The target is a DUF7683 domain-containing protein from Vibrio.

Target sequence: MKVCRSITQFSNQTEEYLGEYLLNSFDLPLFQEKFEETDSNDPMYACYPVREIHISFLSSYLDEKIQWDFEKYSYFLEATSI

Starting nanobody, numbered sequentially along the chain: QVQLVESGGGLVQAGGSLRLSCAASGFTFSIIQMGWYRQAPGKQRELVAAIRGDGATLYADFVEGRFTISRGNAKNTVYLQMNSLSVEDTAVYYCATMVRDADGIYENYWGQGTQVTVSS

Computed backbone of the complex, before any changes:
């Protein structure tokens, strides 16, 4: 099964879904390590909150430069089936 | 208080179908994702299917097109239609949701589970 990986964005004020930024690549073992997923068999299909500690790591997997603002927005690593 | 109530589990013969339902209540916050997980004896809990607030869906590889997640007309309800069931699908199935609380913290909430048993 093919999946698409993205960073989804939500408004903290209005709680609305604002869109997503597609990842241009994905390295499961490295993402498991960075997001502290300890089960090496978990494909990371769940929703993972993105925190400030993840920004530097994520930058090489995104074509778009996200203007991160954790005061205004919340972000999640998510997968969807294609 | 947030509550998730699963229903629709039971005993079914291999090749059969079941439809699971999950009703979520007590939310004063937005729902980010709703989904179904399962746990078989001696195994870790694993995601089966999820649906985002925008309607996009995700299925675990083992589903192989046999299950369909959908949202009910009441937006706090999610269903899992399970077809072509096999013994390997025997597990307790849990509904889960991620919500943002009033303090801006994101938390997962879990139901108590519904047993699905597939006989050969």
């Amino acid at each position: 099964m093919k999946v698409c990986r993205s960073i989804t964005q939500f408004s903290n004020q209005t709680e609305e879904y604002l869109g997503e930024y597609l990842l241009n690549s994905f390295d499961l073992p490295l993402f498991q390590e960075k997001f502290e997923e300890t089960d090496s068999n978990d494909p990371m299909y769940a929703c993972y909150p993105v925190r400030e500690i993840h920004i530097s790591f994520l930058s090489s997997y995104l074509d778009e430069k996200i203007q991160w603002d954790f005061e205004k927005y919340s972000y999640f690593l998510e997968a969807t089936s294609i | 208080q947030v509550q998730l109530v699963e229903s629709g589990g039971g005993l079914v013969q291999a090749g059969g179908s079941l439809r699971l339902s999950c009703a979520a209540s007590g939310f004063t916050f937005s729902i980010i994702q709703m989904g179904w997980y399962r746990q078989a004896p001696g195994k870790q809990r694993e995601l089966v299917a999820a649906i985002r607030g925008d309607g996009a869906t995700l299925y675990a590889d083992f589903v192989e097109g046999r299950f369909t997640i959908s949202r009910g007309n009441a937006k706090n309800t999610v269903y899992l239609q399970m077809n072509s069931l096999s013994v390997e699908d025997t597990a307790v199935y849990y509904c889960a949701t991620m919500v943002r609380d009033a303090d801006g913290i994101y938390e997962n909430y879990w139901g108590q589970g519904t047993q699905v048993t597939v006989s050969s």

All structures and binding effects below are computed estimates that have not been tested by experiment.

## Step 1: L58Y

L58Y pushes predicted binding sharply downward from the starting design, our first reference. In the binder's CDR2, L58 rests against target Y45, A79 and T80, whereas the variant cannot be docked reliably. The tyrosine ring is probably too bulky for this site.

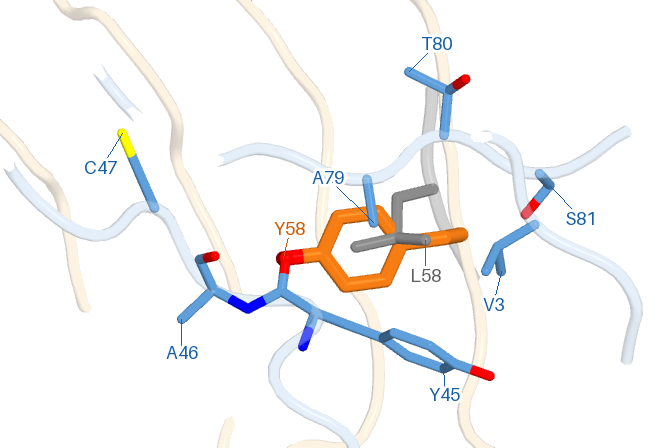
L58Y, with the old side chain gray, the new one orange, and target residues including Y45, A79 and T80 blue. These views use one predicted model apiece and draw its polar contacts as dashes; the discussion ignores those that don't recur across predictions.

## Step 2: I32T/M98G

For the I32T/M98G variant, predicted binding strength shrinks. I32 in CDR1 touches target F10 and F76, and M98 in CDR3 meets target C47, P49 and F76. The variant's placement is uncertain, but both mutations remove nonpolar surface, which plausibly leaves this hydrophobic patch poorly covered.

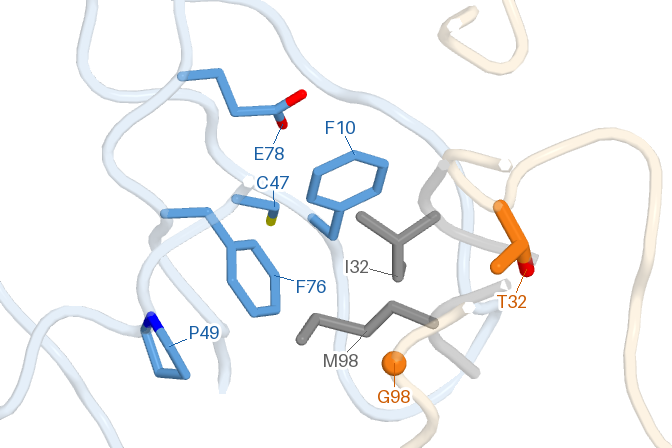
I32T/M98G beside target F10, C47, P49 and F76.

## Step 3: R52F

Introduce R52F and the result is a steep decline in modeled binding. R52 in CDR2 forms a salt bridge with target E20, hydrogen-bonds to Y17 and lies against E78 and T80. Phenylalanine can supply neither polar interaction, which may explain why no convincing complex emerges.

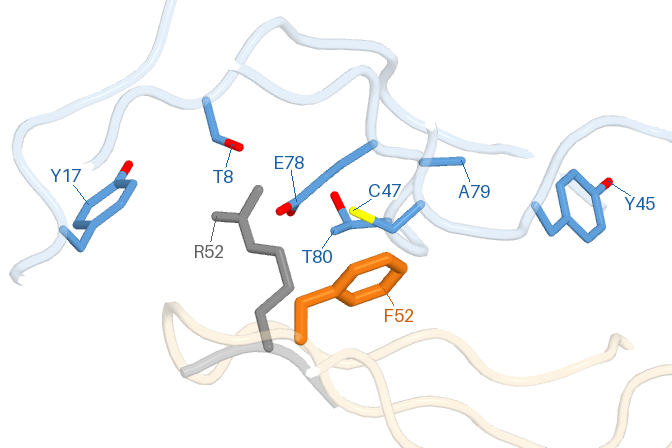
R52F near target Y17, E78 and T80.

## Step 4: I32L/R52K

Should the binder carry I32L/R52K, its affinity is expected to fall. Hydrophobicity at 32 and positive charge at 52 are preserved, yet docking becomes uncertain. Leucine may fit target F10 and F76 less well, or lysine may miss arginine's reach toward target E20.

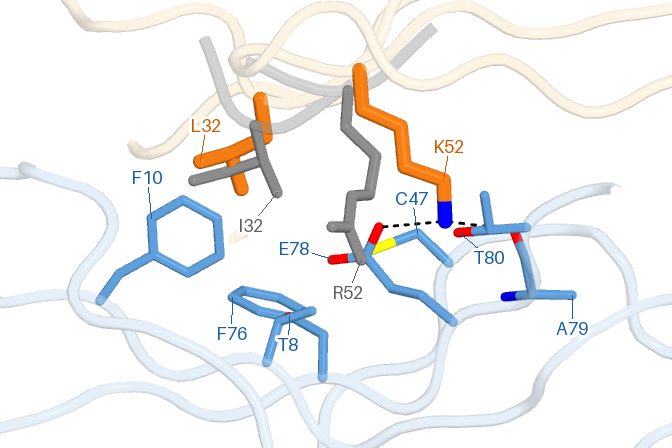
I32L/R52K with target F10, F76, E78 and T80.

## Step 5: Q33L/T57Q/M98W/R100Q

Between Q33L/T57Q/M98W/R100Q and the reference, a large predicted advantage goes to the reference. There, binder Q33 only grazes the target, T57 pairs backbone to backbone with target S81, and R100 hydrogen-bonds to target N12. Tryptophan at 98 might crowd the hydrophobic patch, but four changes and no dependable structure leave the cause open.

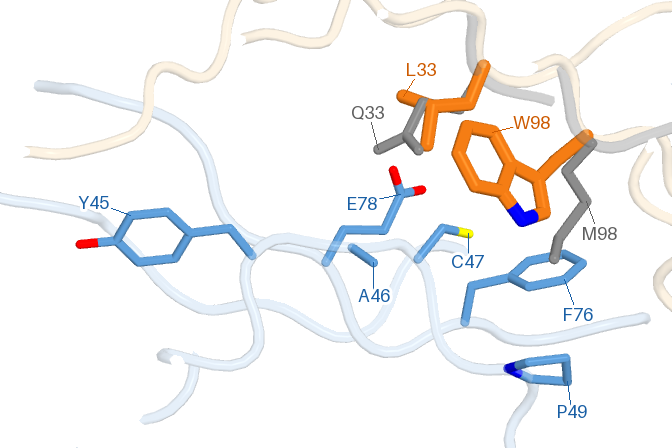
Q33L/M98W overlaid on the reference pose, near target Y45, C47, P49 and F76.

## Step 6: I32R/L58D

According to the prediction, I32R/L58D makes the binder much worse at holding the target. No clear binding mode remains. Both mutations put charges where hydrophobic side chains meet target rings (F10 and F76 for I32, Y45 for L58), and stripping water from those charges is probably costly.

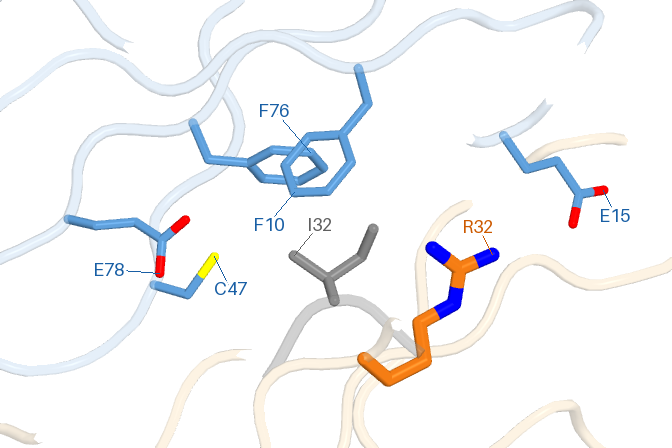
I32R superimposed on the reference pose, beside target F10, F76 and E78.

## Step 7: F29W/S30R/L58E/Y59F

F29W/S30R/L58E/Y59F drives computed binding far downward. In the reference, F29 brushes target E15, while S30 and Y59 use their backbones to hydrogen-bond to target E15 and S81, respectively. The variant has no trustworthy placement. The charge at 58 is a reasonable suspect, although it is not tested alone.

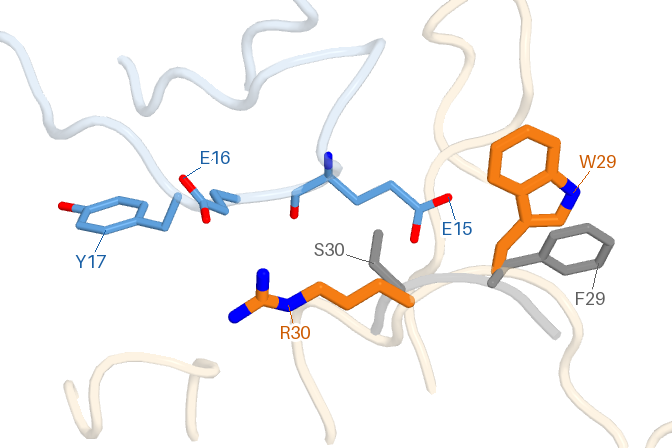
F29W/S30R laid over the reference pose, near target E15, E16 and Y17.

## Step 8: L58I

For the L58I variant, predicted binding strength grows greatly. Isoleucine keeps leucine's contacts with target Y45, A79 and T80 and adds V3 and S81, although binder M98 loses touch with target C47. The two side chains are isomers, so the gain probably comes from shape: branching nearer the backbone seems to suit these target strands. L58I becomes the reference.

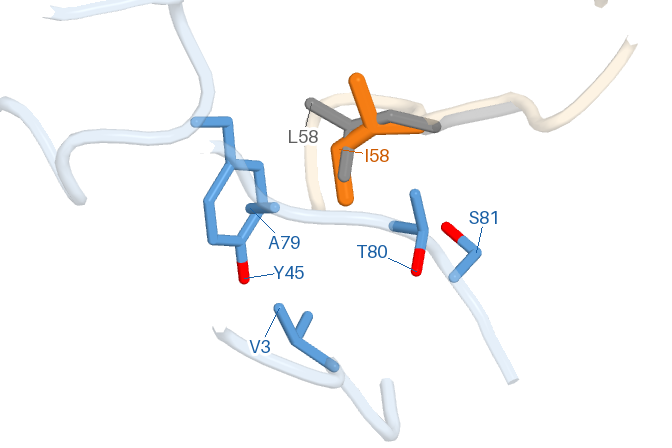
L58I among target V3, Y45, A79, T80 and S81.

## Step 9: A56Y/R100D

Introducing A56Y/R100D brings a large decline in predicted binding. Binder A56 and R100 sit against target T80 and N12, respectively, and the variant finds no reliable orientation. Tyrosine may be too large, or aspartate may be repelled by nearby target E15.

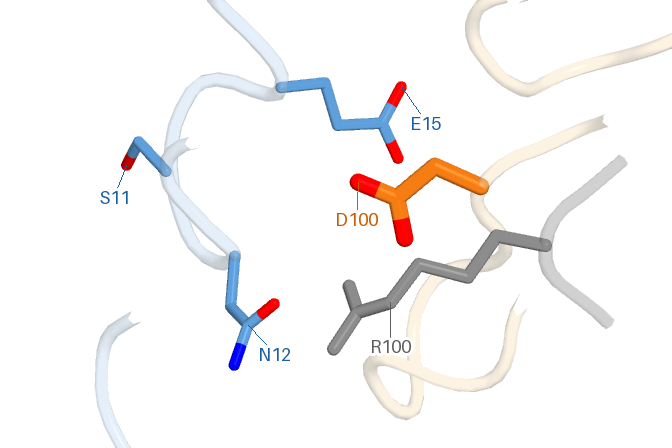
R100D overlaid on the reference pose, near target S11, N12 and E15.

## Step 10: Y106D

Should the binder carry Y106D, its modeled affinity falls. The CDR3 tyrosine lies against target S74 and F76. Aspartate touches P49 and F76 instead, and binder R100 no longer rests on target N12. A small charged group is probably a poorer partner for target F76 than an aromatic ring.

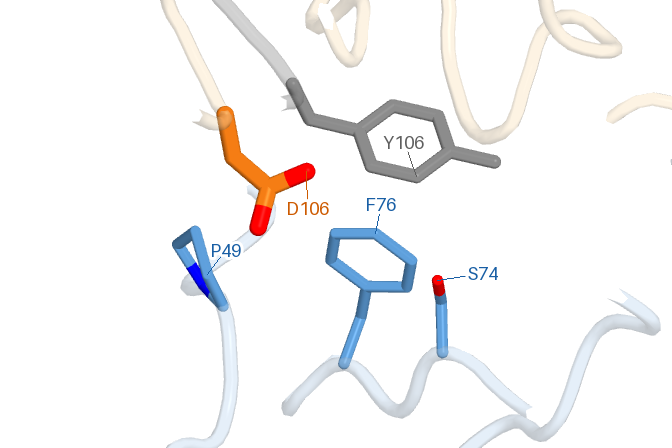
Y106D beside target P49, S74 and F76.

## Step 11: M98F/E107R

Set M98F/E107R against the reference, and the predicted advantage goes to the variant. F98 retains target P49 and F76 and recovers C47. Elsewhere, binder Q33 gains hydrogen bonds to target Y45 and E78, and binder Y37 meets target A46. Position 107 makes no lasting contact before or after, so better packing by the ring is the likelier explanation, though the charge reversal may contribute. Both mutations are carried forward.

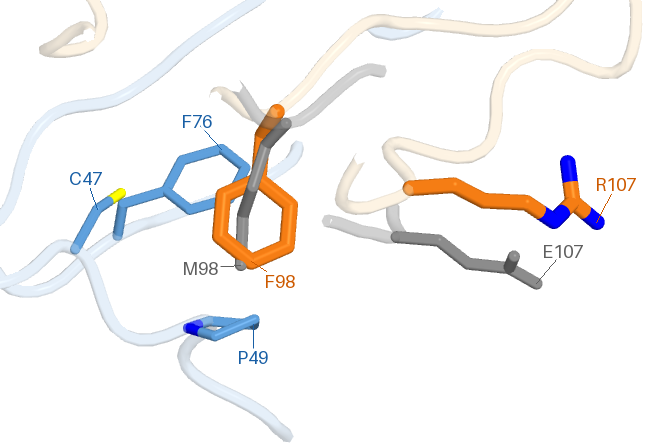
M98F/E107R with target C47, P49 and F76.

## Step 12: I58L

By the prediction, I58L leaves the binder much worse at holding the target. Leucine still touches target Y45, A79 and T80 but loses V3, and binder I31 parts from target F10 and Y17. Contacts gained elsewhere in CDR2 evidently do not compensate. This reversal supports the importance of shape at 58 in a second sequence background.

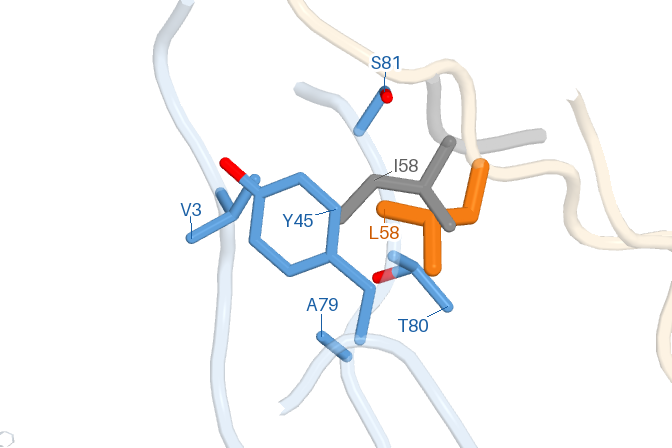
I58L among target V3, Y45, A79 and T80.

## Step 13: I31R/I58T/Y59F/G104R

I31R/I58T/Y59F/G104R sends predicted binding steeply downward. In the reference, I31 leans on target F10 and Y17, while binder Y59 and G104 make only glancing contact. The variant cannot be placed with confidence. Threonine branches like isoleucine but is smaller and polar, so lost hydrophobic packing at 58, or at 31, may be responsible.

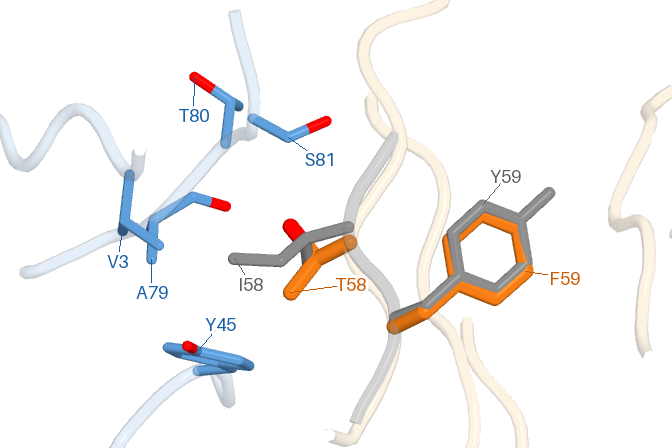
I58T/Y59F superimposed on the reference pose, near target V3, Y45 and S81.

## Step 14: I32R/R52P

For the I32R/R52P variant, computed binding strength shrinks severely, and no credible complex is found. Proline removes the charge that pairs with target E20 and may distort CDR2, while arginine at 32 again faces target F10 and F76. Either change could account for the loss.

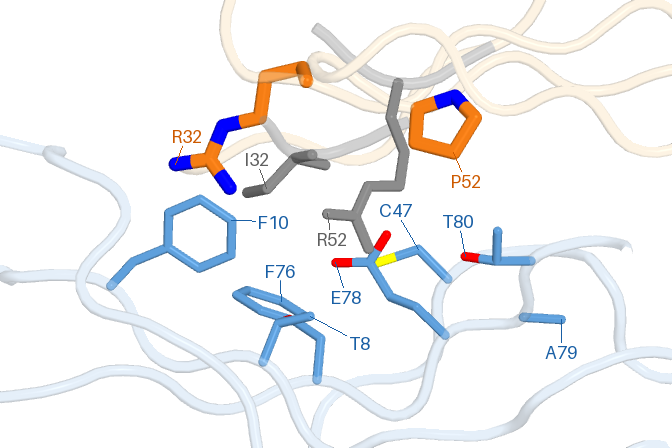
I32R/R52P near target F10, F76, E78 and T80.

## Step 15: R100Q

Introduce R100Q and there is essentially no shift in predicted binding. Glutamine preserves the hydrogen bond to the backbone of target N12 and the contacts with N12 and E15, giving up only Q13. A positive charge therefore seems dispensable here. The reference keeps R100.

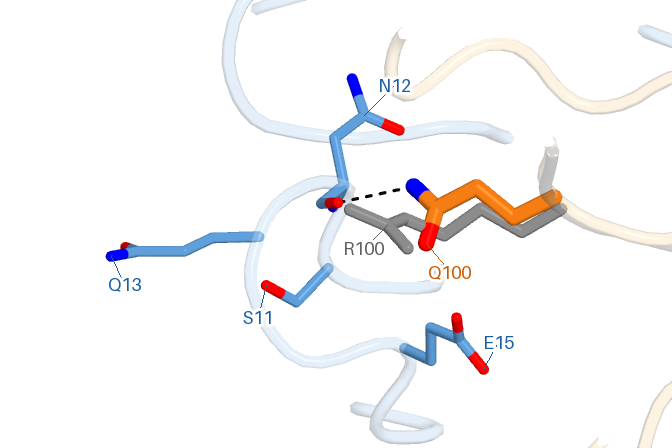
R100Q beside target N12, Q13 and E15.

## Step 16: F29R/D54V/I105P/Y106F

Should the binder carry F29R/D54V/I105P/Y106F, its affinity is predicted to rise. Two previously unengaged positions join the interface: R29 forms a salt bridge with target E15, and V54 settles against target Y17. Binder S30 also gains hydrogen bonds to E15, although binder I31 loses its packing. F106 keeps target S74 and F76 but releases F10, and position 105 still makes no steady contact. The new interactions plausibly explain the gain, but no mutation is isolated. All four enter the reference.

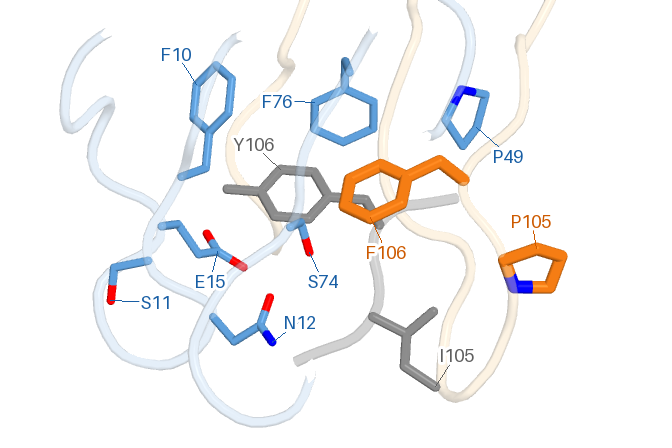
I105P/Y106F with target F10, N12, S74 and F76.

## Step 17: I32Y/Y59M

Comparing I32Y/Y59M with the reference gives the reference a wide lead in predicted binding. M59 keeps the backbone hydrogen bond to target S81, and Y32 touches target E78 as well as F10. However, binder S30 loses part of its hold on target E15, and F98 separates from target P49. The larger residue at 32 may be displacing its neighbors.

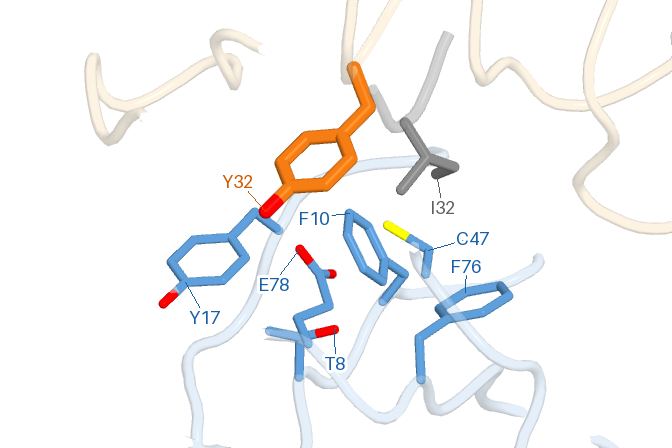
I32Y near target F10, F76 and E78.

## Step 18: R52I

According to the prediction, R52I greatly weakens the binder's hold. In this reference, R52 forms salt bridges with target E20 and E78 and a hydrogen bond with T80. Isoleucine still touches E78 and T80 but makes none of those polar interactions. As with R52F, nonpolar contact appears unable to replace arginine at this acidic site.

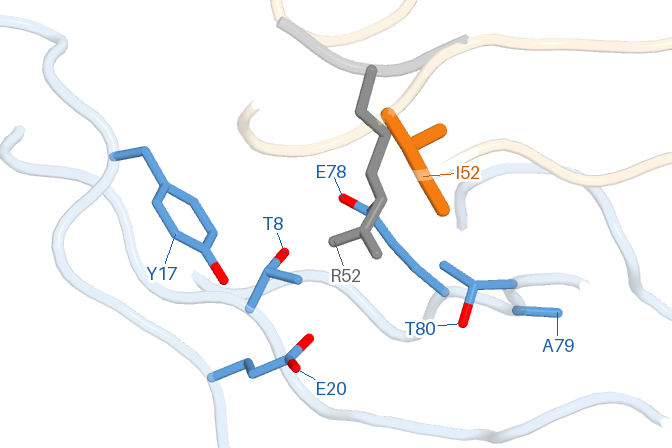
R52I beside target E20, E78 and T80.

## Step 19: R29S/V54D/I58V/F98M

R29S/V54D/I58V/F98M pushes modeled binding far downward. S29 forfeits the salt bridge with target E15, and the shorter V58 no longer reaches target V3 or S81. Binder R52 also loses its polar links to target E78 and T80. D54 and M98 keep their predecessors' partners, which points tentatively to positions 29 and 58. The reference is unchanged.

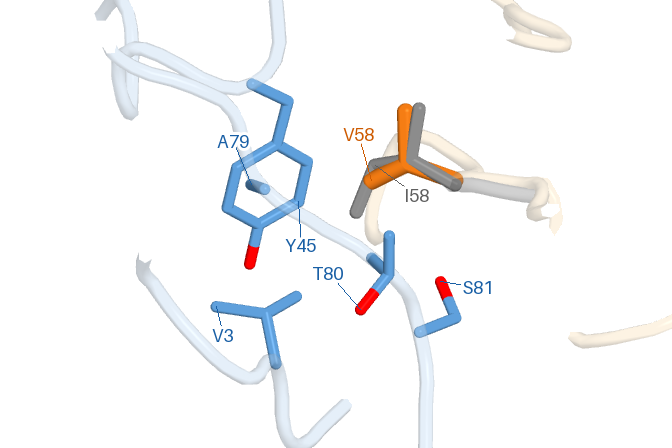
I58V among target V3, Y45, A79, T80 and S81.

## The resulting design

The best design comes from step 16. It carries F29R/D54V/L58I/M98F/I105P/Y106F/E107R and is predicted to bind far better than the starting nanobody.

Final sequence: QVQLVESGGGLVQAGGSLRLSCAASGFTRSIIQMGWYRQAPGKQRELVAAIRGVGATIYADFVEGRFTISRGNAKNTVYLQMNSLSVEDTAVYYCATFVRDADGPFRNYWGQGTQVTVSS

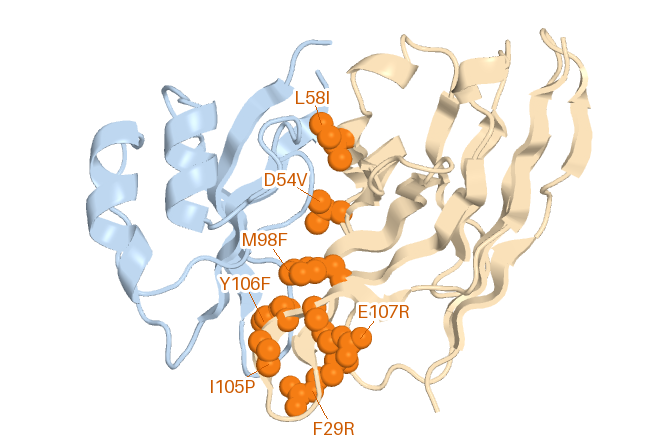
The final complex, with the target pale blue, the binder pale orange and the mutated side chains as orange spheres.

The clearest predicted preferences lie in the binder's CDR2. Position 52 favors arginine, whose charged, hydrogen-bonding tip engages target E20, E78 and T80. Position 58 favors isoleucine, which fits among target V3, Y45, A79, T80 and S81 much better than even leucine. On either side of it, the backbones of binder T57 and Y59 fasten to target S81.

Over the target's hydrophobic patch of F10, C47, P49 and F76, the predictions favor isoleucine at binder position 32, phenylalanine at 98 and an aromatic ring at 106. They also favor a binder with R29 beside target E15 and V54 against target Y17, although the evidence for 29, 32, 54 and 98 comes only from combined mutations. Position 100 accepts either arginine or glutamine as a hydrogen-bonding partner for target N12.

The predictions argue against replacing R52, changing the size or branching of I58, enlarging I32, or placing charged groups against the target's nonpolar surfaces.